# Mutations in a minibinder against a Hydrogenedentes monooxygenase

The target is the antibiotic biosynthesis monooxygenase from Hydrogenedentes bacterium.

Target sequence: MISVIAKIPLQEGKADEFTEAFKEVAKGVATEEGNFLYSLNFSKKEPDLAVIMERYQDKEALGVHSESDHYKAFGPRIKDLVAGPPEVVIMKEIIVA

Starting binder sequence: MTEEEVQEFFRRFLDKLDNDEFWDEYNDDADFAAEFRFMWQMGIPSEEEVKRFRRLYREFVNQ

In silico complex, binder last:
């Protein structure tokens, strides 16, 4: 399986607006048979850094996500909320408990 | 540059993920493929990021 971490720096005070946009894309992601995790996370130390944690069955499932209408709609929805470029890491899951 | 080209670039990167040698040789260019796809949808890639994408895309097309 494949894990993805996306770190998205937000403009100060934009976390609630980002969360509303995330709720909409997450509804679409819930229809993806090959997605097994799509969560939005913030830490207390970095309240303006949105962290999305994702899990996919395989590369085909990640491709389906990347081509989906709901994912394509997400970018424009958040463009005025971000403070800089996202950091994305794609990882092979070695051990899952 | 078109959305189809950006998606094709990311798809070619994904095609390599089933190869254990790819995972052993994983590098910043692989992370960039995912990051650029997202930046493109937000309309925020810098001139330098666009240049990097065009270089990498030509390399994939020539393989």
């Amino acid at each position: 399986m494949i894990s993805v971490i996306a770190k998205i720096p937000l403009q100060e005070g934009k976390a609630d607006e980002f969360t509303e946009a995330f709720k909409e894309v997450a509804k679409g992601v819930a229809t993806e048979e090959g997605n097994f995790l799509y969560s939005l996370n913030f830490s207390k130390k970095e309240p303006d850094l949105a962290v999305i944690m994702e899990r996919y069955q395989d590369k085909e499932a990640l491709g389906v996500h990347s081509e989906s209408d709901h994912y394509k709609a997400f970018g424009p929805r958040i463009k005025d909320l971000v403070a800089g470029p996202p950091e994305v890491v794609i990882m092979k899951e070695i051990i899952v408990a | 540059m078109t959305e189809e080209e950006v998606q094709e670039f990311f798809r070619r990167f994904l095609d390599k993920l089933d190869n254990d040698e790819f995972w052993d040789e994983y590098n910043d260019d692989a992370d960039f493929a995912a990051e650029f796809r997202f930046m493109w949808q937000m309309g925020i890639p810098s001139e330098e990021e666009v240049k990097r994408f065009r270089r990498l895309y030509r390399e994939f097309v020539n393989q």

Nothing was tested at the bench, and all structures and binding outcomes below are computed predictions.

## The binder's second helix and the preceding loop

The first design combined D31N and Q41L in the binder's second helix. D31 had only grazed target V88, V89 and I90, while Q41 lay against target Y71 and K72. The pair was predicted to stabilize the complex, and this design became the parent. N31 packed on target V89 and hydrogen-bonded to the I90 backbone, and L41 kept the glutamine's partners. An amide can donate a hydrogen bond where a carboxylate cannot, and leucine suits an aromatic neighbor, so either mutation may have helped.

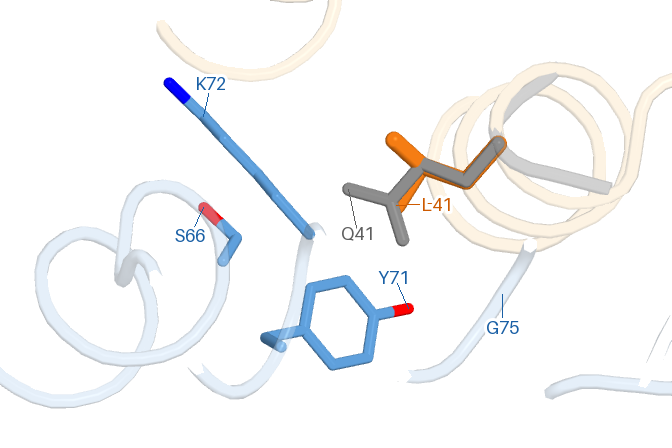
Q41L beside target Y71 and K72, with the old side chain gray, the new one orange and target residues blue. Each close-up shows one of several predicted models, with close polar atoms joined by dashes; a bond that most other predictions lack is treated as absent in the text.

L14E and D18Y came next. Binder L14, in the first helix, packed on target L62, and the loop residue D18 formed a salt bridge with target K59. A large destabilization was predicted. The variant could not be placed with confidence, so its contacts are unknown. Putting a charge against leucine and removing a lysine's acidic partner are both plausible causes.

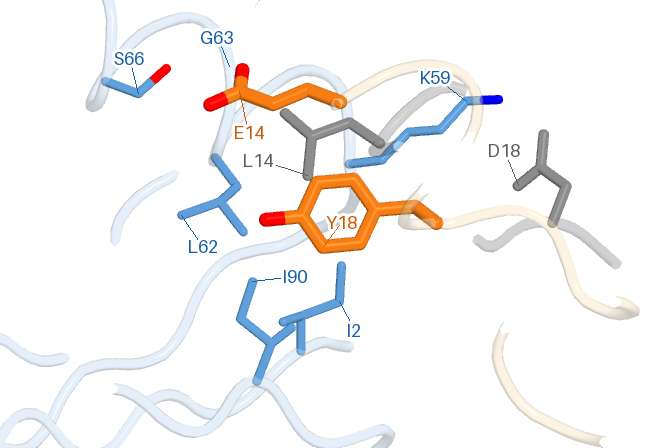
L14E and D18Y overlaid on the parent's pose, near target K59 and L62.

The following design carried L17M, E25K and F38L. Loop residue L17 brushed target I2, K59 and I90, E25 had no persistent partner, and F38 lay among target I8, Y71, F74, I78 and P86. Together the mutations were predicted to stabilize the complex, and all were kept. M17 packed on target I2 and K92 and made a backbone hydrogen bond to K92. K25 stayed off the target, and L38 retained only P86. Methionine's flexible reach may have outweighed the lost aromatic packing, although no mutation was isolated.

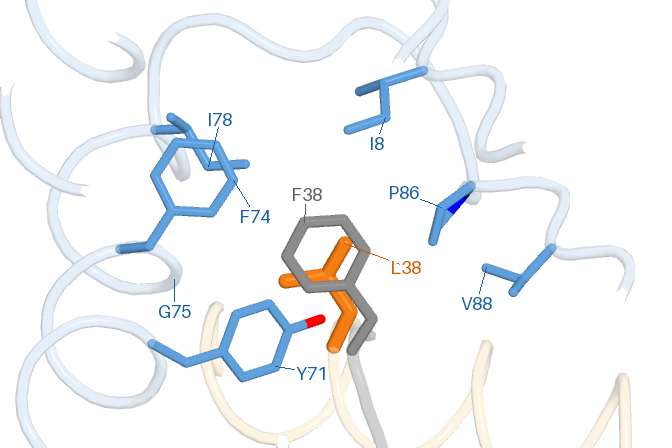
F38L among target I8, Y71, F74, I78 and P86.

W23F and A33V both altered the second helix, where W23 packed on target I90 and K92 and A33 made no lasting contact. The model predicted a less stable complex. F23 kept K92 but lost I90, and V33 found no partner. Binder M17 also shifted from target I2 and K92 to I90. The smaller ring may have covered the target's strand less well.

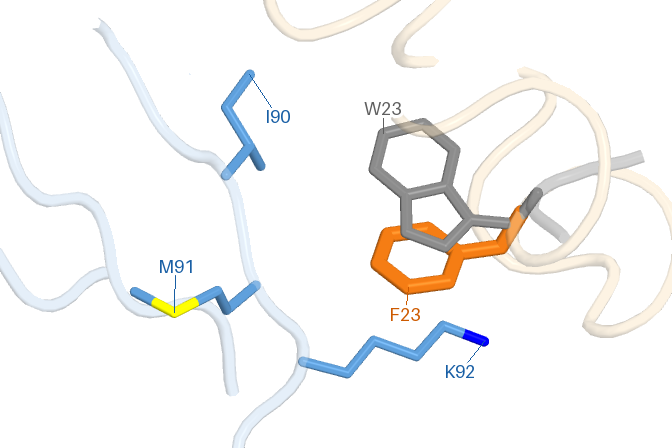
W23F beside target I90, M91 and K92.

## Contacts around the target's lysines

V6I, D18E and E49D were introduced together. Binder V6 had no regular contact, D18 paired with target K59, and E49, in the third helix, skimmed target P85. This set was predicted to destabilize the complex. I6 and D49 made no steady contacts. E18 kept the salt bridge, but binder D15 lost its backbone hydrogen bond to K59 and M17 left target I2, suggesting a disturbed loop.

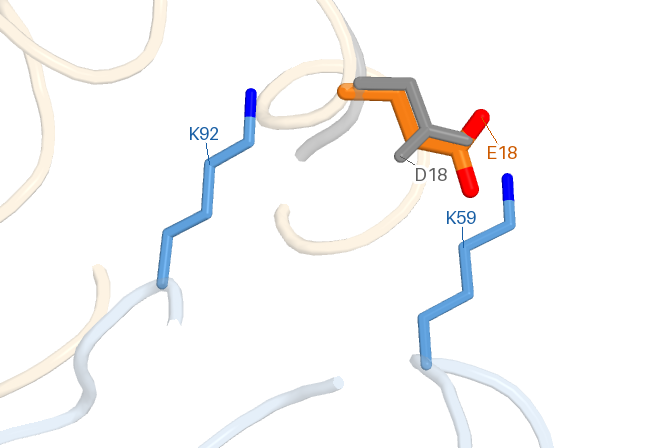
D18E with target K59 and K92.

Another design paired Q7E with N27Q. Binder Q7 rested on target E67, and N27 hydrogen-bonded to the backbone of target I90. Predicted stability was essentially unchanged, and the parent was retained. E7 formed a salt bridge with target K72, while Q27 preserved the backbone bond. The new ion pair may simply have made up for the lost contact with E67.

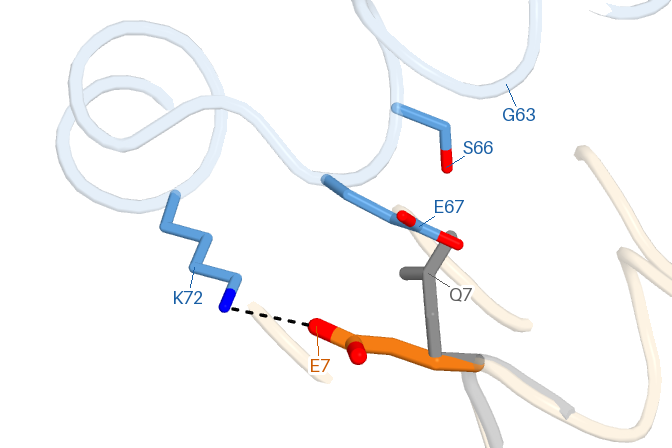
Q7E near target S66, E67 and K72.

E35R, R37F and L38F changed a short stretch of the second helix. E35 packed on target E87 and V88 and hydrogen-bonded to the V88 backbone, R37 bonded to the target S66 backbone, and L38 touched target P86. Destabilization was predicted. R35 kept only its packing on V88, F37 lay against target S66 and Y71, and F38 regained most of its original hydrophobic neighbors. The added packing apparently did not offset the other changes, which included the lost backbone bonds.

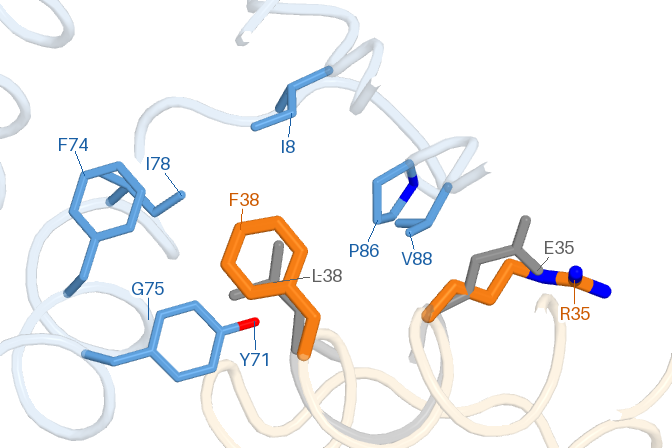
L38F and E35R near target I8, F74, I78, P86 and V88.

D18E was then made alone, lengthening the acidic partner of target K59 by one methylene. It was predicted to destabilize the complex. The salt bridge survived, and binder D15 gained another to K59, yet D15 and M17 lost their backbone hydrogen bonds and M17 again left target I2. Charge alone therefore seems insufficient here: the shorter aspartate probably lets the loop sit properly against the target.

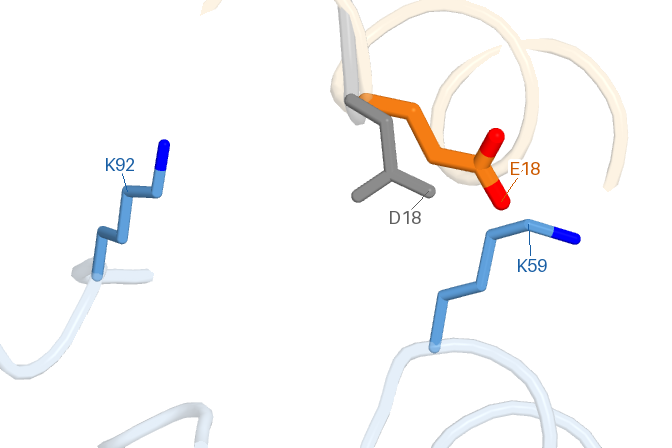
D18E alone, beside target K59 and K92.

W23F was also examined singly, replacing the indole that spanned target I90 and K92. The complex was predicted to lose stability. Once more the phenyl ring held only K92, and binder M17 lost its packing on that lysine. Tryptophan's broader surface likely both covers I90 and supports the adjacent loop.

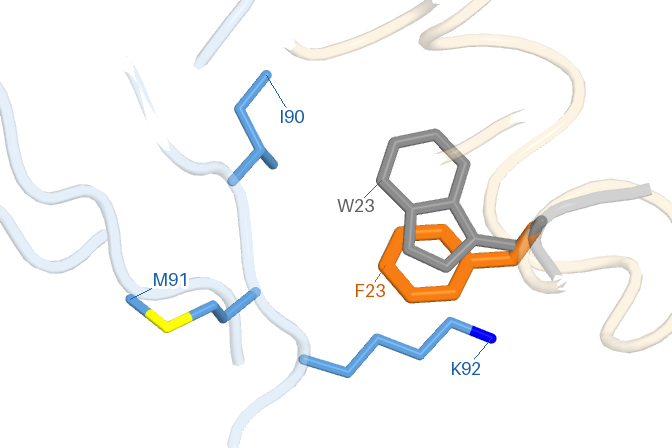
W23F alone, against target I90, M91 and K92.

In the first helix, E3S and D15R replaced two acidic residues. E3 packed and formed a salt bridge with target K72, and D15 made a backbone hydrogen bond to target K59. These mutations were predicted to destabilize the complex. S3 had no lasting contact, whereas R15 kept the backbone bond. Losing an ion pair and placing a positive charge near K59 could each have contributed.

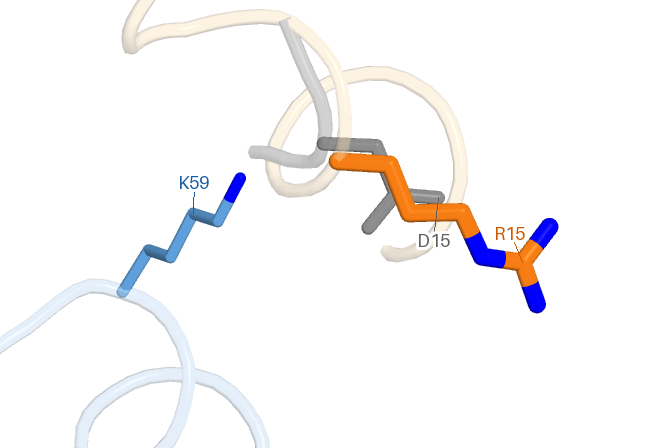
D15R next to target K59.

## Along the target helix bearing S66

R37H altered the binder arginine that hydrogen-bonded to the backbone of target S66. On its own, it was predicted to destabilize the complex severely, and no reliable binding mode emerged. Histidine is shorter and mostly uncharged, so it may be unable to reach and hold that backbone as arginine did.

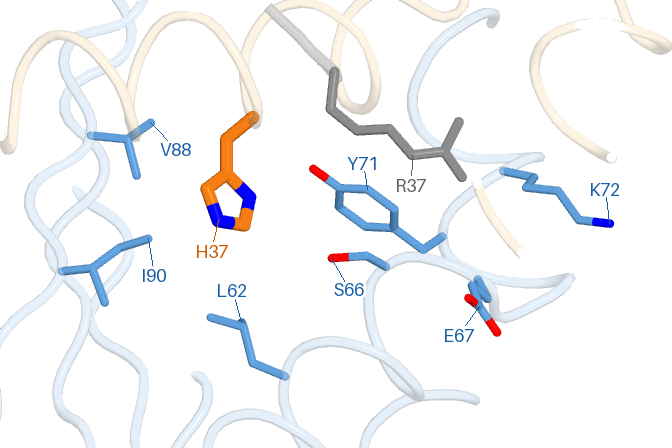
R37H near target S66, E67, Y71 and K72.

The next design contained D15M and M17F. Binder D15 made its backbone bond to target K59, and M17 engaged target I2 and K92. Predicted stability fell sharply. Neither new residue held a steady contact, and binder E3, Q7 and R11 lost contacts with target K72 or E67. A rigid ring may fit poorly where methionine could bend, but the removal of the aspartate could equally be responsible.

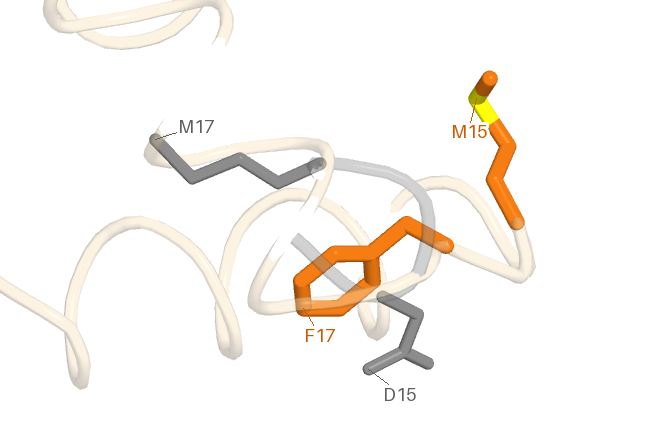
M17F and D15M, with the parent binder overlaid on the variant's pose.

F9L changed a first-helix residue that had no persistent contact with the target. It was predicted to stabilize the complex and was carried forward. L9 did not engage the target either, so the contacts offer no explanation. Better packing within the binder is one possibility.

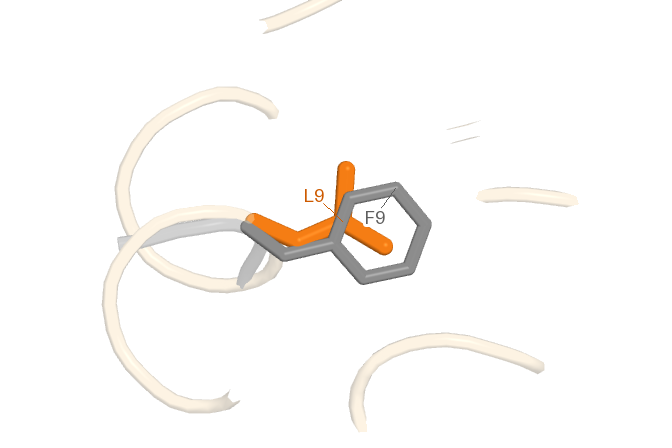
F9L, with no target residue close enough to be drawn.

At the neighboring position, F10E replaced a ring packed against target L62, S66 and I90. No appreciable change in stability was predicted, and the parent stayed. E10 and binder R37 both gained hydrogen bonds to S66, while binder Q7 lost its own. Polar bonding may have compensated for the missing packing, which suggests the ring was dispensable.

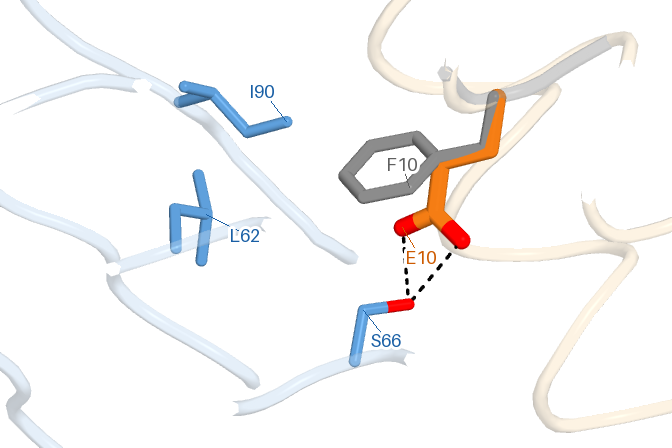
F10E among target L62, S66 and I90.

Q7N was combined with N31I. In the parent, Q7 packed on and hydrogen-bonded to target S66 and E67, while N31 lay on target V88 and V89 and bonded to the I90 backbone. The prediction was a strongly destabilized complex, with no trustworthy pose. Asparagine may be too short at position 7, and the isoleucine side chain cannot hydrogen-bond, but the two effects were not separated.

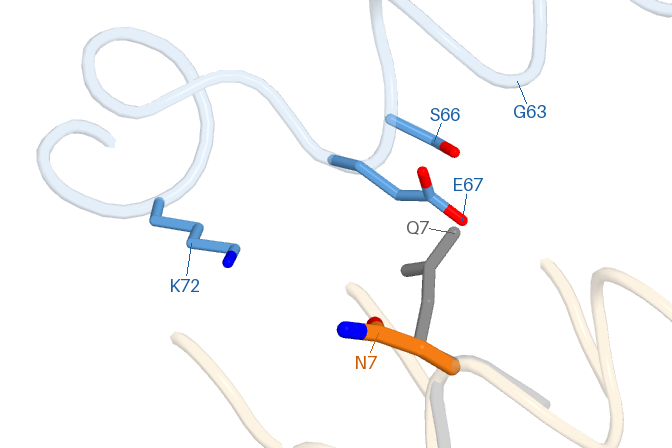
Q7N near target G63, S66, E67 and K72.

## The P86 patch and the flanking contacts

D18K and L38S changed the binder's salt-bridge partner for target K59 and the leucine resting on target P86. They were predicted to destabilize the complex greatly. K18 still touched K59 but could not form a salt bridge, and the backbone bonds of binder D15 and M17 disappeared. S38 only grazed target Y71 and P86. Charge repulsion and an underfilled hydrophobic patch probably both played a part.

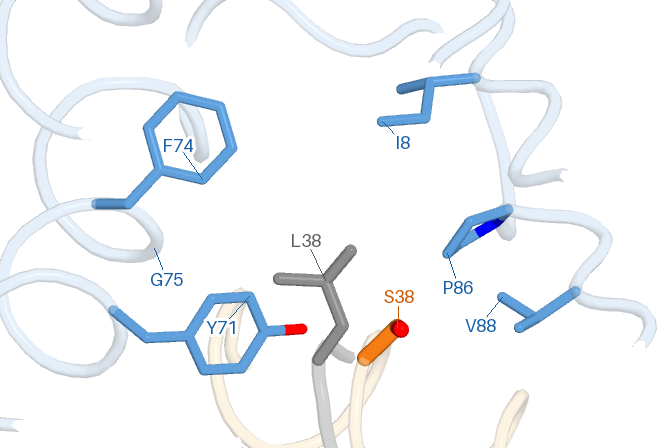
L38S facing target I8, Y71, F74 and P86.

E35K and I44R added positive charge. Binder E35 packed on target E87 and V88 and bonded to the V88 backbone, while loop residue I44 lightly touched target V82, G84 and P85. The predicted effect on stability was negligible, and neither mutation was kept. K35 lost the hydrogen bond but packed on target P86 and V88, and R44 made no steady contact. The lysine's aliphatic stem may have been an adequate substitute.

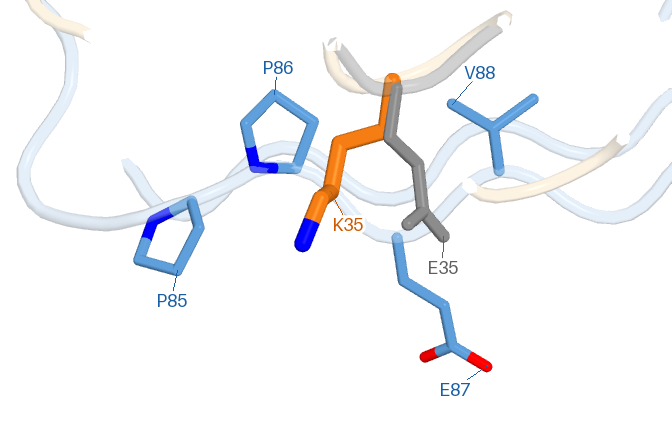
E35K beside target P85, P86, E87 and V88.

F10L was paired with E49D. Binder F10 packed on target L62, S66 and I90, and E49 had marginal contact with target P85. This design was predicted to stabilize the complex and became the parent. L10 only skimmed S66 and I90, and D49 had no regular partner. The reduced contacts do not explain the gain, although a smaller residue at position 10 might let the binder's helices settle more comfortably.

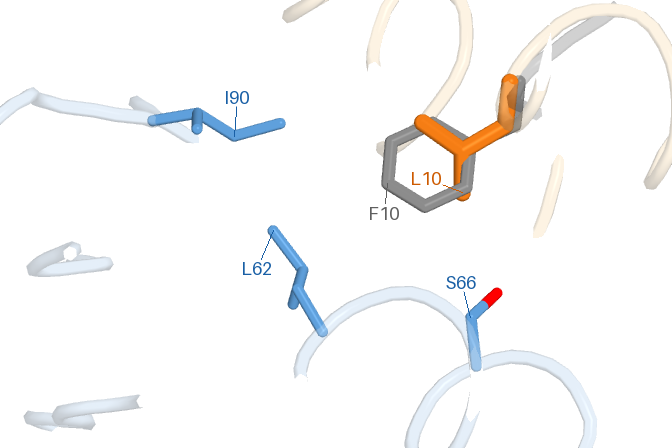
F10L near target L62, S66 and I90.

D18E and R37H were then combined in this parent. D18 paired with target K59, and R37 bonded to the target S66 backbone despite lying near the like-charged K72. A major loss of stability was predicted. E18 lost steady contact, H37 merely packed on S66, and binder D15 lost its backbone bond. Each mutation had been unfavorable alone, and any relief of repulsion from K72 appears to have been too little to compensate.

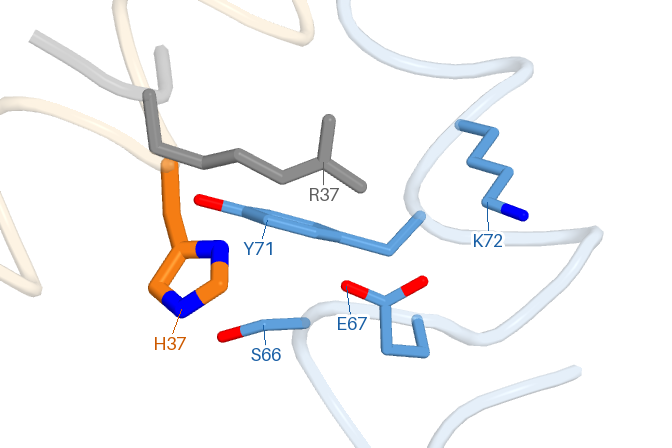
R37H with target S66, E67, Y71 and K72.

## What the predictions favor

The best design was the one that introduced F10L and E49D, and it also carried F9L, L17M, E25K, D31N, F38L and Q41L. It was predicted to form a far more stable complex than the starting binder, with a confidently modelled interface.

Final binder sequence: MTEEEVQELLRRFLDKMDNDEFWDKYNDDANFAAEFRLMWLMGIPSEEDVKRFRRLYREFVNQ

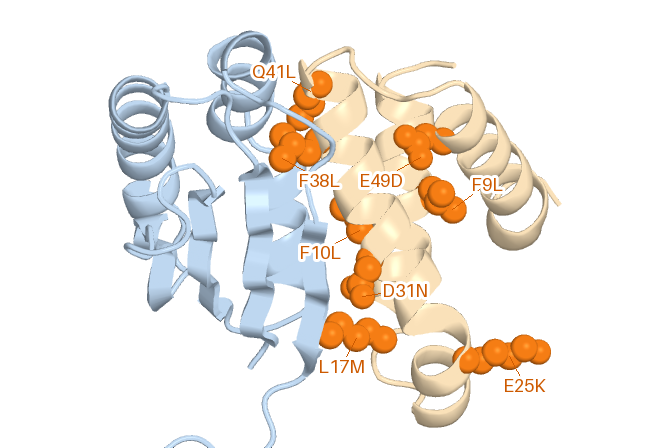
The final complex, with the target pale blue, the binder pale orange and side chains that differ from the start shown as orange spheres.

The clearest preferences, each supported by a single mutation, were for a short acid at binder position 18 facing target K59, tryptophan at 23 across target I90 and K92, and arginine at 37 reaching the target S66 backbone. Leucine was also favored over phenylalanine at 9, away from the target.

Combined mutations pointed less firmly to flexible methionine at 17 against target I2 and K92, asparagine at 31 for the I90 backbone, and leucines at 14, 38 and 41 against target L62, P86 and Y71, respectively. They also supported keeping E3, Q7 and D15 along the target's helices. Binder M39 and M42 covered the region around target P86 but were never varied, while positions 10, 35 and 44 appeared more tolerant.

The predictions argue against lengthening D18 or shrinking W23 or R37, and more tentatively against positive charge near target K59 or polar residues at binder positions 14 and 38. Extra aromatic bulk or salt bridges did not reliably help. Overall, the predictions favor side chains that fit closely while preserving the backbone hydrogen bonds to target K59, S66, I90 and K92.